User: Which surface of the target, a nuclear transport factor 2 family protein from Streptomyces, does this antibody Fv cover?

Target: MTDTTDTTDTTDTTPVGVFNRCMELLLVNDIPTFLTLVHPDAVMEFPFTPPGRPRRIEGGEAVREYFMNYSRMMGTSEVTDLTVHETKDPEVLVIEFAGTSTATATGEQVDLAFVSVLRVRDGLVLHYRDYWNPLTTLALSNEALPGAEV

Starting design: VH: EVQLVQSGAEVKKPGASVKVSCKASGYLFYLYYVHWVRQAPGQGLEWIGGILPYTGKTKYRQKFQGRVTMTADTSTSTVYMELSSLRSEDTAVYYCARRPLTRVSPKGERALDVWGQGTLVTVSS VL: DVQVTQSPSSLSASVGDRVTITCRSSQSLQNSLGRNRLSWYLHKPGKAPQLLIYEASNRASGVPDRFSGSGSGTDFTLTISSLQPEDFATYYCMQDKTSLLTFGQGTKVEIK

A model of the two together, with the target as the first chain:
């Protein structure tokens, strides 16, 4: 039996509503539908990215390319605690994430924590800034810290 | 209104299986874990296992591993718990309860915040 | 598995008494965001458990002010400042820092 939650199109277009819908779609790996919620001029930023990875992805096509490999990028990570903070800017949310992941080289579990800043305008994701801890990213890939091999 | 509604009481023989349903309504089903907790007569609350419906991933307490299966039907917002090879000590009231994956600060009670009404399972010869 | 142990297992008290129940964990219940992943529940025969306190110290919606939680890390306390007739029940702590949830054994609060 299909979901009978009625087909009324009462999509919550507030930033919280859009975030919840995006989370649902990403969790079930429905990337095509998720991308309909992304503004054509959307920007993603990664201020703490390690060397050799982009700090900024501009435009809907570039964001699409980024998410085409979403399930591969998530790998063995599991987000287990999400807290959404509404801000005095009605378009902007701050989201705290906690979770776990498994380092691919060692099989060992790594605790994750990161923060994101999300702007939603007209029911669409316009700007997403992802503050990943680069030390966690390096630990998951079993890479040396920059300069550690003096 | 947020609700978890469970299937009715069951009477089973030792060695049989039981499948209890828990239908969710009034909330975003994908954003919550669903856990199963039981209380046998004269005993405390005992966690059995949980499922995240969007992925189908489950975790079970070791003593139930191999006898319990939890599934979700996202189209009906229903979670199922099946317990096999029943014994008399499996006689208990079985509860489902949700636990949020997400919350919007300052609201949201990150815990087992909504419980089903309970399902009595009696295992007797 | 993370173990949580309650003390006492039971107690007798009169209406108006201050009641204190403790819960001790075998490891820290703080998660990677610094949140104490411990909650307190009230359970009466014939009813579903009821959430009282989440994240160690936050009162759930609709829970009277006489209930309070405190503690951090491994040691936690539920306090009922002035026991009421409806508060005679069994109380449980529960940890959900890990995906393998664990309840304490329960503390039965009985009328004296």
């Amino acid at each position: 039996m299909t979901d009978t939650t009625d087909t009324t199109d009462t999509t919550d277009t507030t930033p919280v509503g859009v975030f919840n819908r995006c989370m649902e779609l990403l969790l079930v790996n429905d990337i095509p539908t998720f991308l309909t919620l992304v503004h054509p001029d959307a920007v993603m930023e990664f201020p703490f990215t390690p060397p050799g990875r982009p700090r900024r992805i501009e435009g809907g096509e570039a964001v699409r390319e980024y998410f085409m490999n979403y399930s591969r990028m998530m790998g063995t990570s599991e987000v287990t605690d999400l807290t959404v903070h509404e801000t005095k800017d009605p378009e902007v949310l701050v989201i705290e994430f906690a979770g776990t992941s498994t380092a691919t080289a060692t099989g060992e579990q790594v605790d994750l924590a990161f923060v994101s800043v999300l702007r939603v305008r007209d029911g669409l994701v316009l700007h997403y800034r992802d503050y990943w801890n680069p030390l966690t990213t390096l630990a998951l890939s079993n890479e040396a810290l920059p300069g550690a091999e003096v | 209104e947020v609700q978890l509604v469970q299937s009715g009481a069951e009477v089973k023989k030792p060695g049989a299986s039981v499948k209890v349903s828990c239908k969710a309504s009034g909330y975003l089903f994908y954003l919550y874990y669903v856990h199963w907790v039981r209380q046998a007569p004269g005993q405390g609350l005992e966690w059995i296992g949980g499922i995240l419906p969007y992925t189908g991933k489950t975790k079970y307490r070791q003593k139930f591993q191999g006898r319990v299966t939890m599934t979700a039907d996202t189209s009906t917002s229903t979670v199922y718990m099946e317990l096999s090879s029943l014994r008399s000590e499996d006689t208990a009231v079985y509860y489902c309860a949700r636990r949020p994956l997400t919350r919007v600060s300052p609201k949201g009670e990150r815990a087992l915040d909504v419980w089903g009404q309970g399902t009595l399972v009696t295992v007797s010869s | 598995d993370v173990q949580v142990t309650q003390s006492p297992s039971s107690l007798s008290a009169s209406v108006g008494d201050r009641v204190t129940i403790t819960c001790r964990s075998s490891q820290s219940l703080q998660n990677s965001l610094g949140r104490n992943r411990l909650s307190w529940y009230l359970h009466k025969p014939g009813k579903a458990p009821q959430l009282l306190i989440y994240e160690a110290s936050n009162r759930a919606s609709g829970v009277p002010d006489r209930f309070s939680g405190s503690g951090s890390g491994t040691d936690f306390t539920l306090t009922i400042s002035s026991l009421q007739p409806e508060d005679f029940a069994t109380y449980y702590c529960m940890q959900d820092k890990t995906s393998l949830l664990t309840f304490g054994q329960g503390t039965k609060v009985e009328i004296k």

Model: It covers an exposed strand, the adjoining sheet and a nearby helix. VH CDR3 pairs backbone to backbone with target L82 and V84, VH CDR1 and CDR2 rest on the helix at target N20, E24 and V28, and VL CDR1 meets the acidic target residues D81 and E96. Numbering is sequential along each chain. All structures and binding outcomes here are predicted rather than measured.

User: What happens with VH Y30V and Y33H?

Model: The calculation disfavors this variant relative to the start. VH Y30 originally lies against target E24, while VH Y33 grazes target E78 through T80. The variant cannot be placed reliably, so its contacts cannot show which edit is responsible.

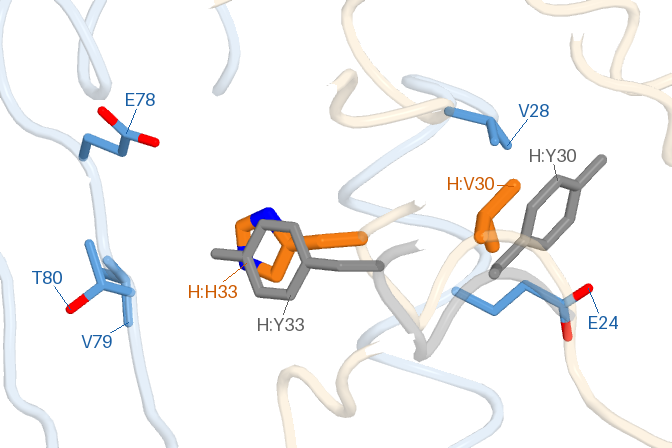
VH Y30V and Y33H near target E24 and E78 through T80, with old side chains gray, new ones orange and target residues blue. The close-ups each come from a single predicted structure, whose polar contacts are dashed; the text counts only contacts that most of the models share.

User: How about VH T102K with R110Y?

Model: That pair is strongly disfavored. In the start, VH T102 touches target L82, and VH R110 forms a salt bridge with target D81 and hydrogen bonds to target T83 and the L82 backbone. No dependable pose emerges for the variant. A long lysine or a rigid tyrosine may fit poorly beside the strand, but their effects cannot be separated.

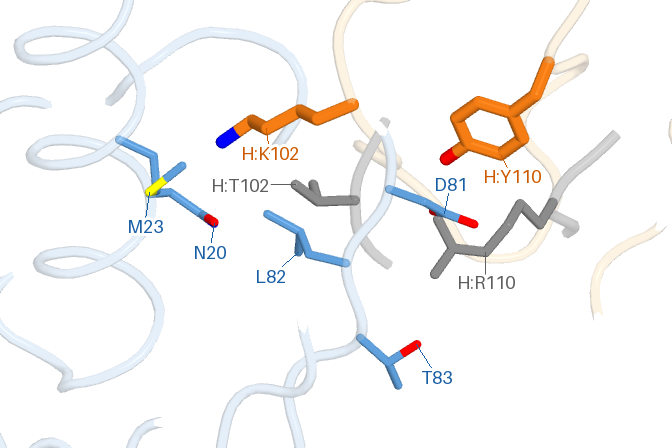
VH T102K and R110Y beside target D81, L82 and T83.

User: And VH S105D alone?

Model: It is also heavily disfavored, leaving the start as the best design so far. VH S105 pairs its backbone with target V84 and rests against target H85. With aspartate, the binder's placement is uncertain. A larger, charged side chain may be hard to accommodate where the backbones come so close.

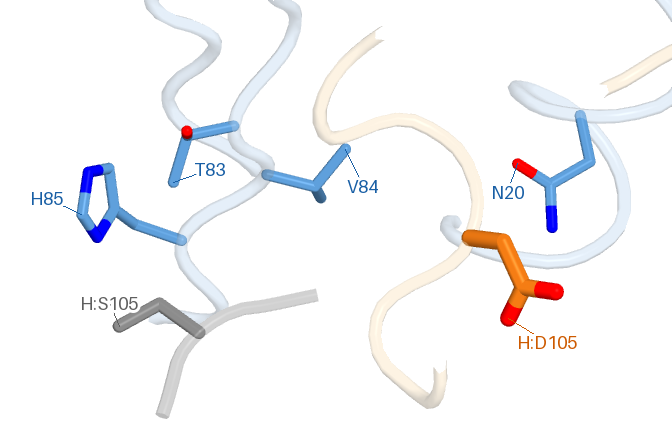
VH S105D laid onto the earlier design's pose, near target T83, V84 and H85.

User: What does VH Y54L do?

Model: The calculation favors it, and it becomes the best design so far. Where tyrosine leans on target V28, leucine contacts target E24, L27 and V28, suggesting that its branched, nonpolar shape suits this helix better. Elsewhere, VH K59 gains a salt bridge with target E78, and VL N31 loses its hydrogen bond to target D81.

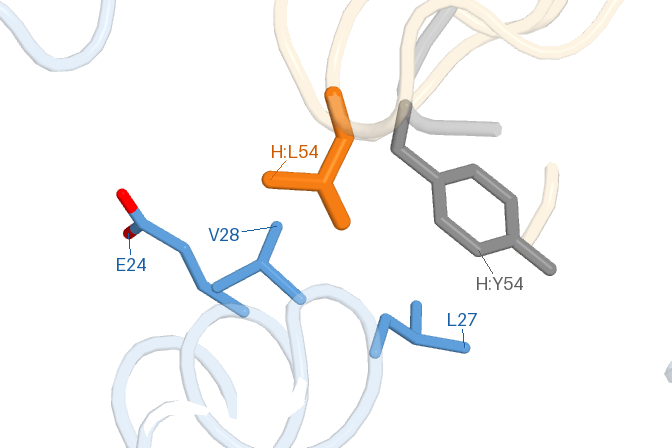
VH Y54L beside target E24, L27 and V28.

User: What if VL S32G is added?

Model: This edit is favored and carried forward. Serine hydrogen bonds to the backbone of target L112 and touches target A113, whereas glycine only skims that stretch. VL K97 gains a salt bridge with target D111, while VL R35 loses a hydrogen bond to target T83. The local contacts do not explain the gain, though glycine's flexibility may let the loops settle differently.

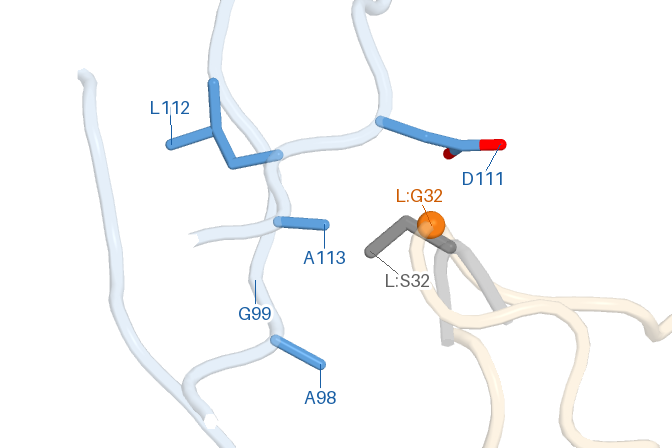
VL S32G near target D111, L112 and A113.

User: How does VH L101S fare?

Model: It is disfavored by a wide margin and is dropped. Leucine nestles against target T80 and L82 and shares a backbone hydrogen bond with the latter. Serine holds no lasting contact, the binder shifts, and VH Y30 and L54 both lose touch with target E24. Serine has the same backbone groups, so the nonpolar side chain probably holds this pairing in place.

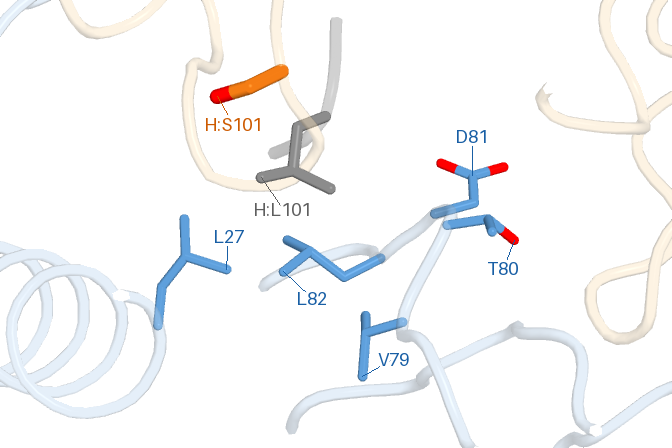
VH L101S near target L27, T80 and L82.

User: What about VH Y30F with Y33H?

Model: The calculation has no clear preference, so the best design so far stands. Phenylalanine stays against target E24 but lacks the hydroxyl that hydrogen bonds to it, and histidine gives up a faint contact with target E78 through T80. Since VH Y33H is tolerated here, VH Y30V is the likelier problem in the earlier pair, although the backgrounds differ.

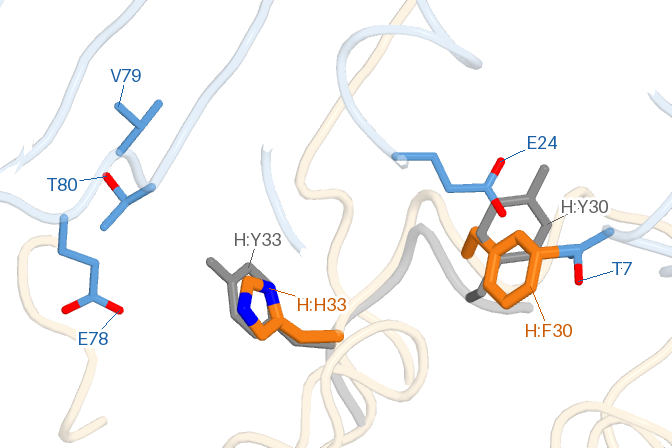
VH Y30F and Y33H with target E24 and E78 through T80.

User: And VH Y30K together with VL R37K?

Model: The pair is favored, and both edits stay. VH position 30 trades target E24 for packing and a salt bridge with target D6, near the chain's beginning. VL K37 forms a salt bridge with target D81, which arginine hardly reaches, although VL E55 also comes near that like charge. Lysine plausibly suits these acidic surroundings, but neither edit can take the credit alone.

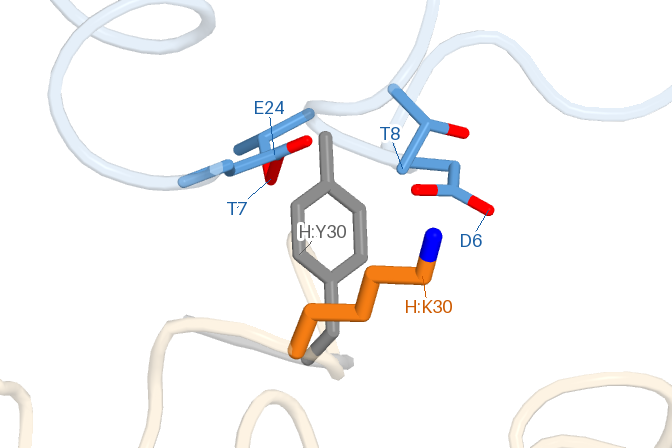
VH Y30K with target D6, T7 and E24.

User: What comes of VH L28S with R110L?

Model: The calculation favors this variant, making it the best design so far. VH L28 lies against target D6 and T7, while serine merely brushes target E24. VH L110 still packs against target D81 but gives up arginine's salt bridge and hydrogen bonds. Burying a charge costs favorable contact with water, so those bonds may be worth less than they appear. The gain could come from either edit.

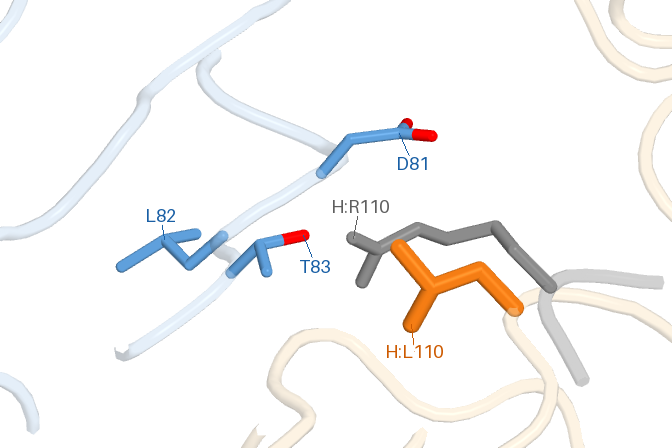
VH R110L beside target D81, L82 and T83.

User: How does VL T98S compare?

Model: It comes out about level and is not kept. Threonine only grazes target Q109, and serine, a methyl group smaller, makes no consistent contact. That fits a position at the rim of the interface.

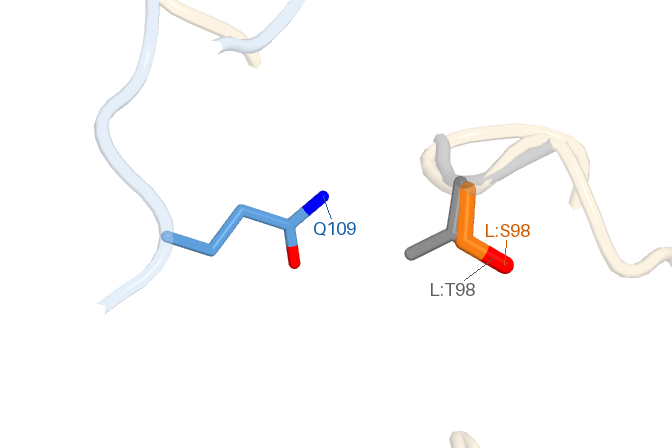
VL T98S near target Q109.

User: What about VH R103F with VL K37N?

Model: This variant is disfavored and set aside. Phenylalanine preserves the backbone bonds to target L82 and V84 and the packing against target T83. Asparagine replaces the salt bridge to target D81 with a hydrogen bond. Removing positive charges near an acidic surface may outweigh new contacts, such as VH V104 against target V84, but neither edit is isolated.

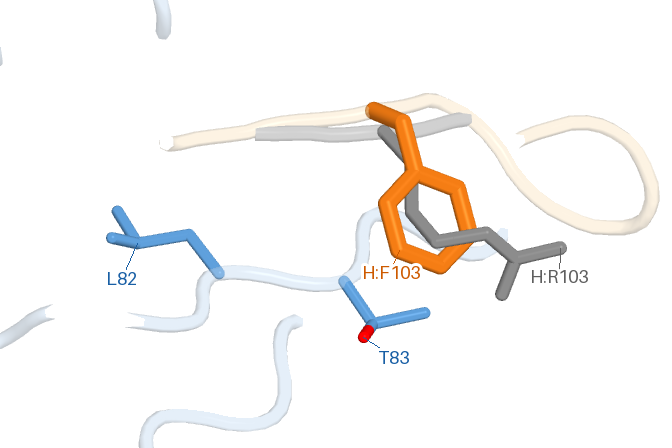
VH R103F beside target L82 and T83.

User: And VL K37S by itself?

Model: The calculation is roughly indifferent, so lysine stays. Serine scarcely reaches target D81, but VL N31 regains its hydrogen bond there and VL E55 no longer sits close, which may compensate. The salt bridge therefore looks dispensable. That casts suspicion on VH R103F in the previous variant, though serine and asparagine need not behave alike.

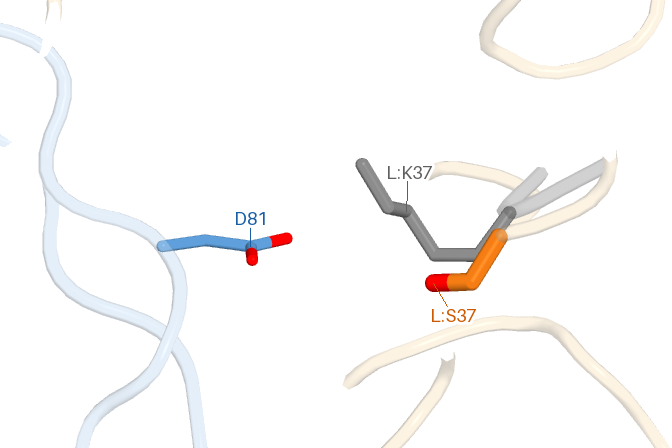
VL K37S near target D81.

User: What happens with VH R99N and V104Y?

Model: Together they are disfavored, and neither is kept. VH R99 forms a salt bridge with target D81 and hydrogen bonds to the backbone of target T80, and asparagine does neither. Tyrosine exchanges valine's contact with target E86 for packing against target V16 and V84 and a hydrogen bond to target N20. Meanwhile, VH L31 leaves target N20 and VH L110 leaves target D81. Either the missing arginine or the bulky ring could be responsible.

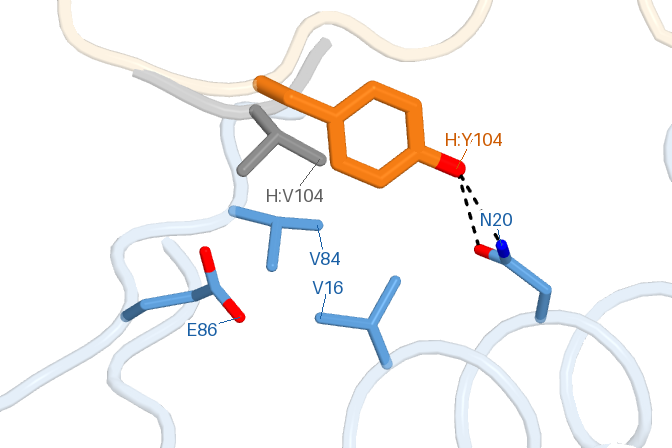
VH V104Y among target V16, N20, V84 and E86.

User: How about VH S28V with VL R35S?

Model: The pair is neither favored nor disfavored, leaving the best design so far unchanged. Valine, like serine, only brushes target E24. VL R35S removes a salt bridge with target E96, which apparently matters little unless the other edit offsets its loss.

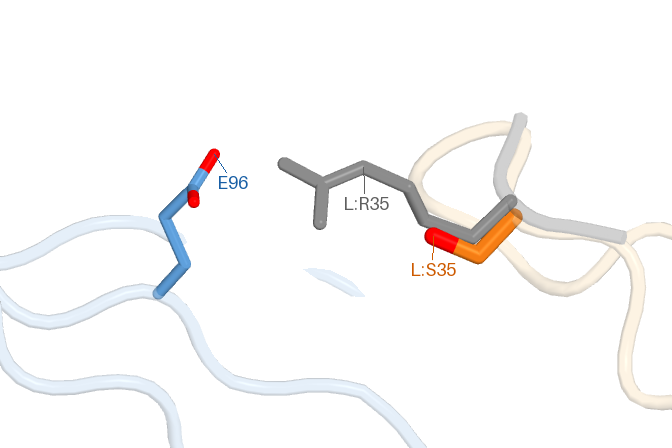
VL R35S near target E96.

User: Which design is best overall?

Model: It carries VH L28S, Y30K, Y54L and R110L with VL S32G and R37K. The calculation strongly favors it over the start and predicts its interface confidently. In this model, VH K30 lies against target E24 and near the like charge of target R21, so its bridge to target D6 is doubtful.

Final design: VH: EVQLVQSGAEVKKPGASVKVSCKASGYSFKLYYVHWVRQAPGQGLEWIGGILPLTGKTKYRQKFQGRVTMTADTSTSTVYMELSSLRSEDTAVYYCARRPLTRVSPKGELALDVWGQGTLVTVSS VL: DVQVTQSPSSLSASVGDRVTITCRSSQSLQNGLGRNKLSWYLHKPGKAPQLLIYEASNRASGVPDRFSGSGSGTDFTLTISSLQPEDFATYYCMQDKTSLLTFGQGTKVEIK

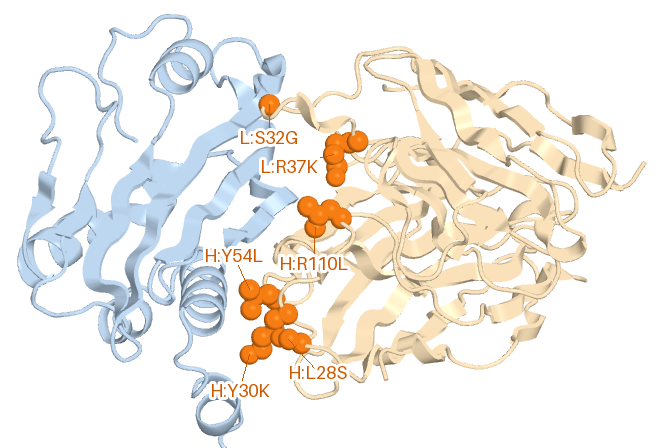
The whole final complex, with the target pale blue, the binder pale orange and side chains that differ from the start as orange spheres.

User: What does this target want from a binder?

Model: The predictions favor backbone pairing between VH positions 101, 103 and 105 and target L82 and V84, with nonpolar leucine at VH 101 and small, neutral serine at VH 105. They prefer leucine to tyrosine at VH 54, against the helix, and glycine to serine at VL 32.

Positive side chains face target E78, D81 and D111 in the favored design, yet not every salt bridge counts: those from VH R110, VL R35 and VL K37 appear replaceable. The clearest edits to avoid are VH L101S and S105D. On the weaker evidence of paired edits, the predictions also favor keeping VH R99, T102, R103 and V104, and avoiding valine at VH 30 and tyrosine at VH 110.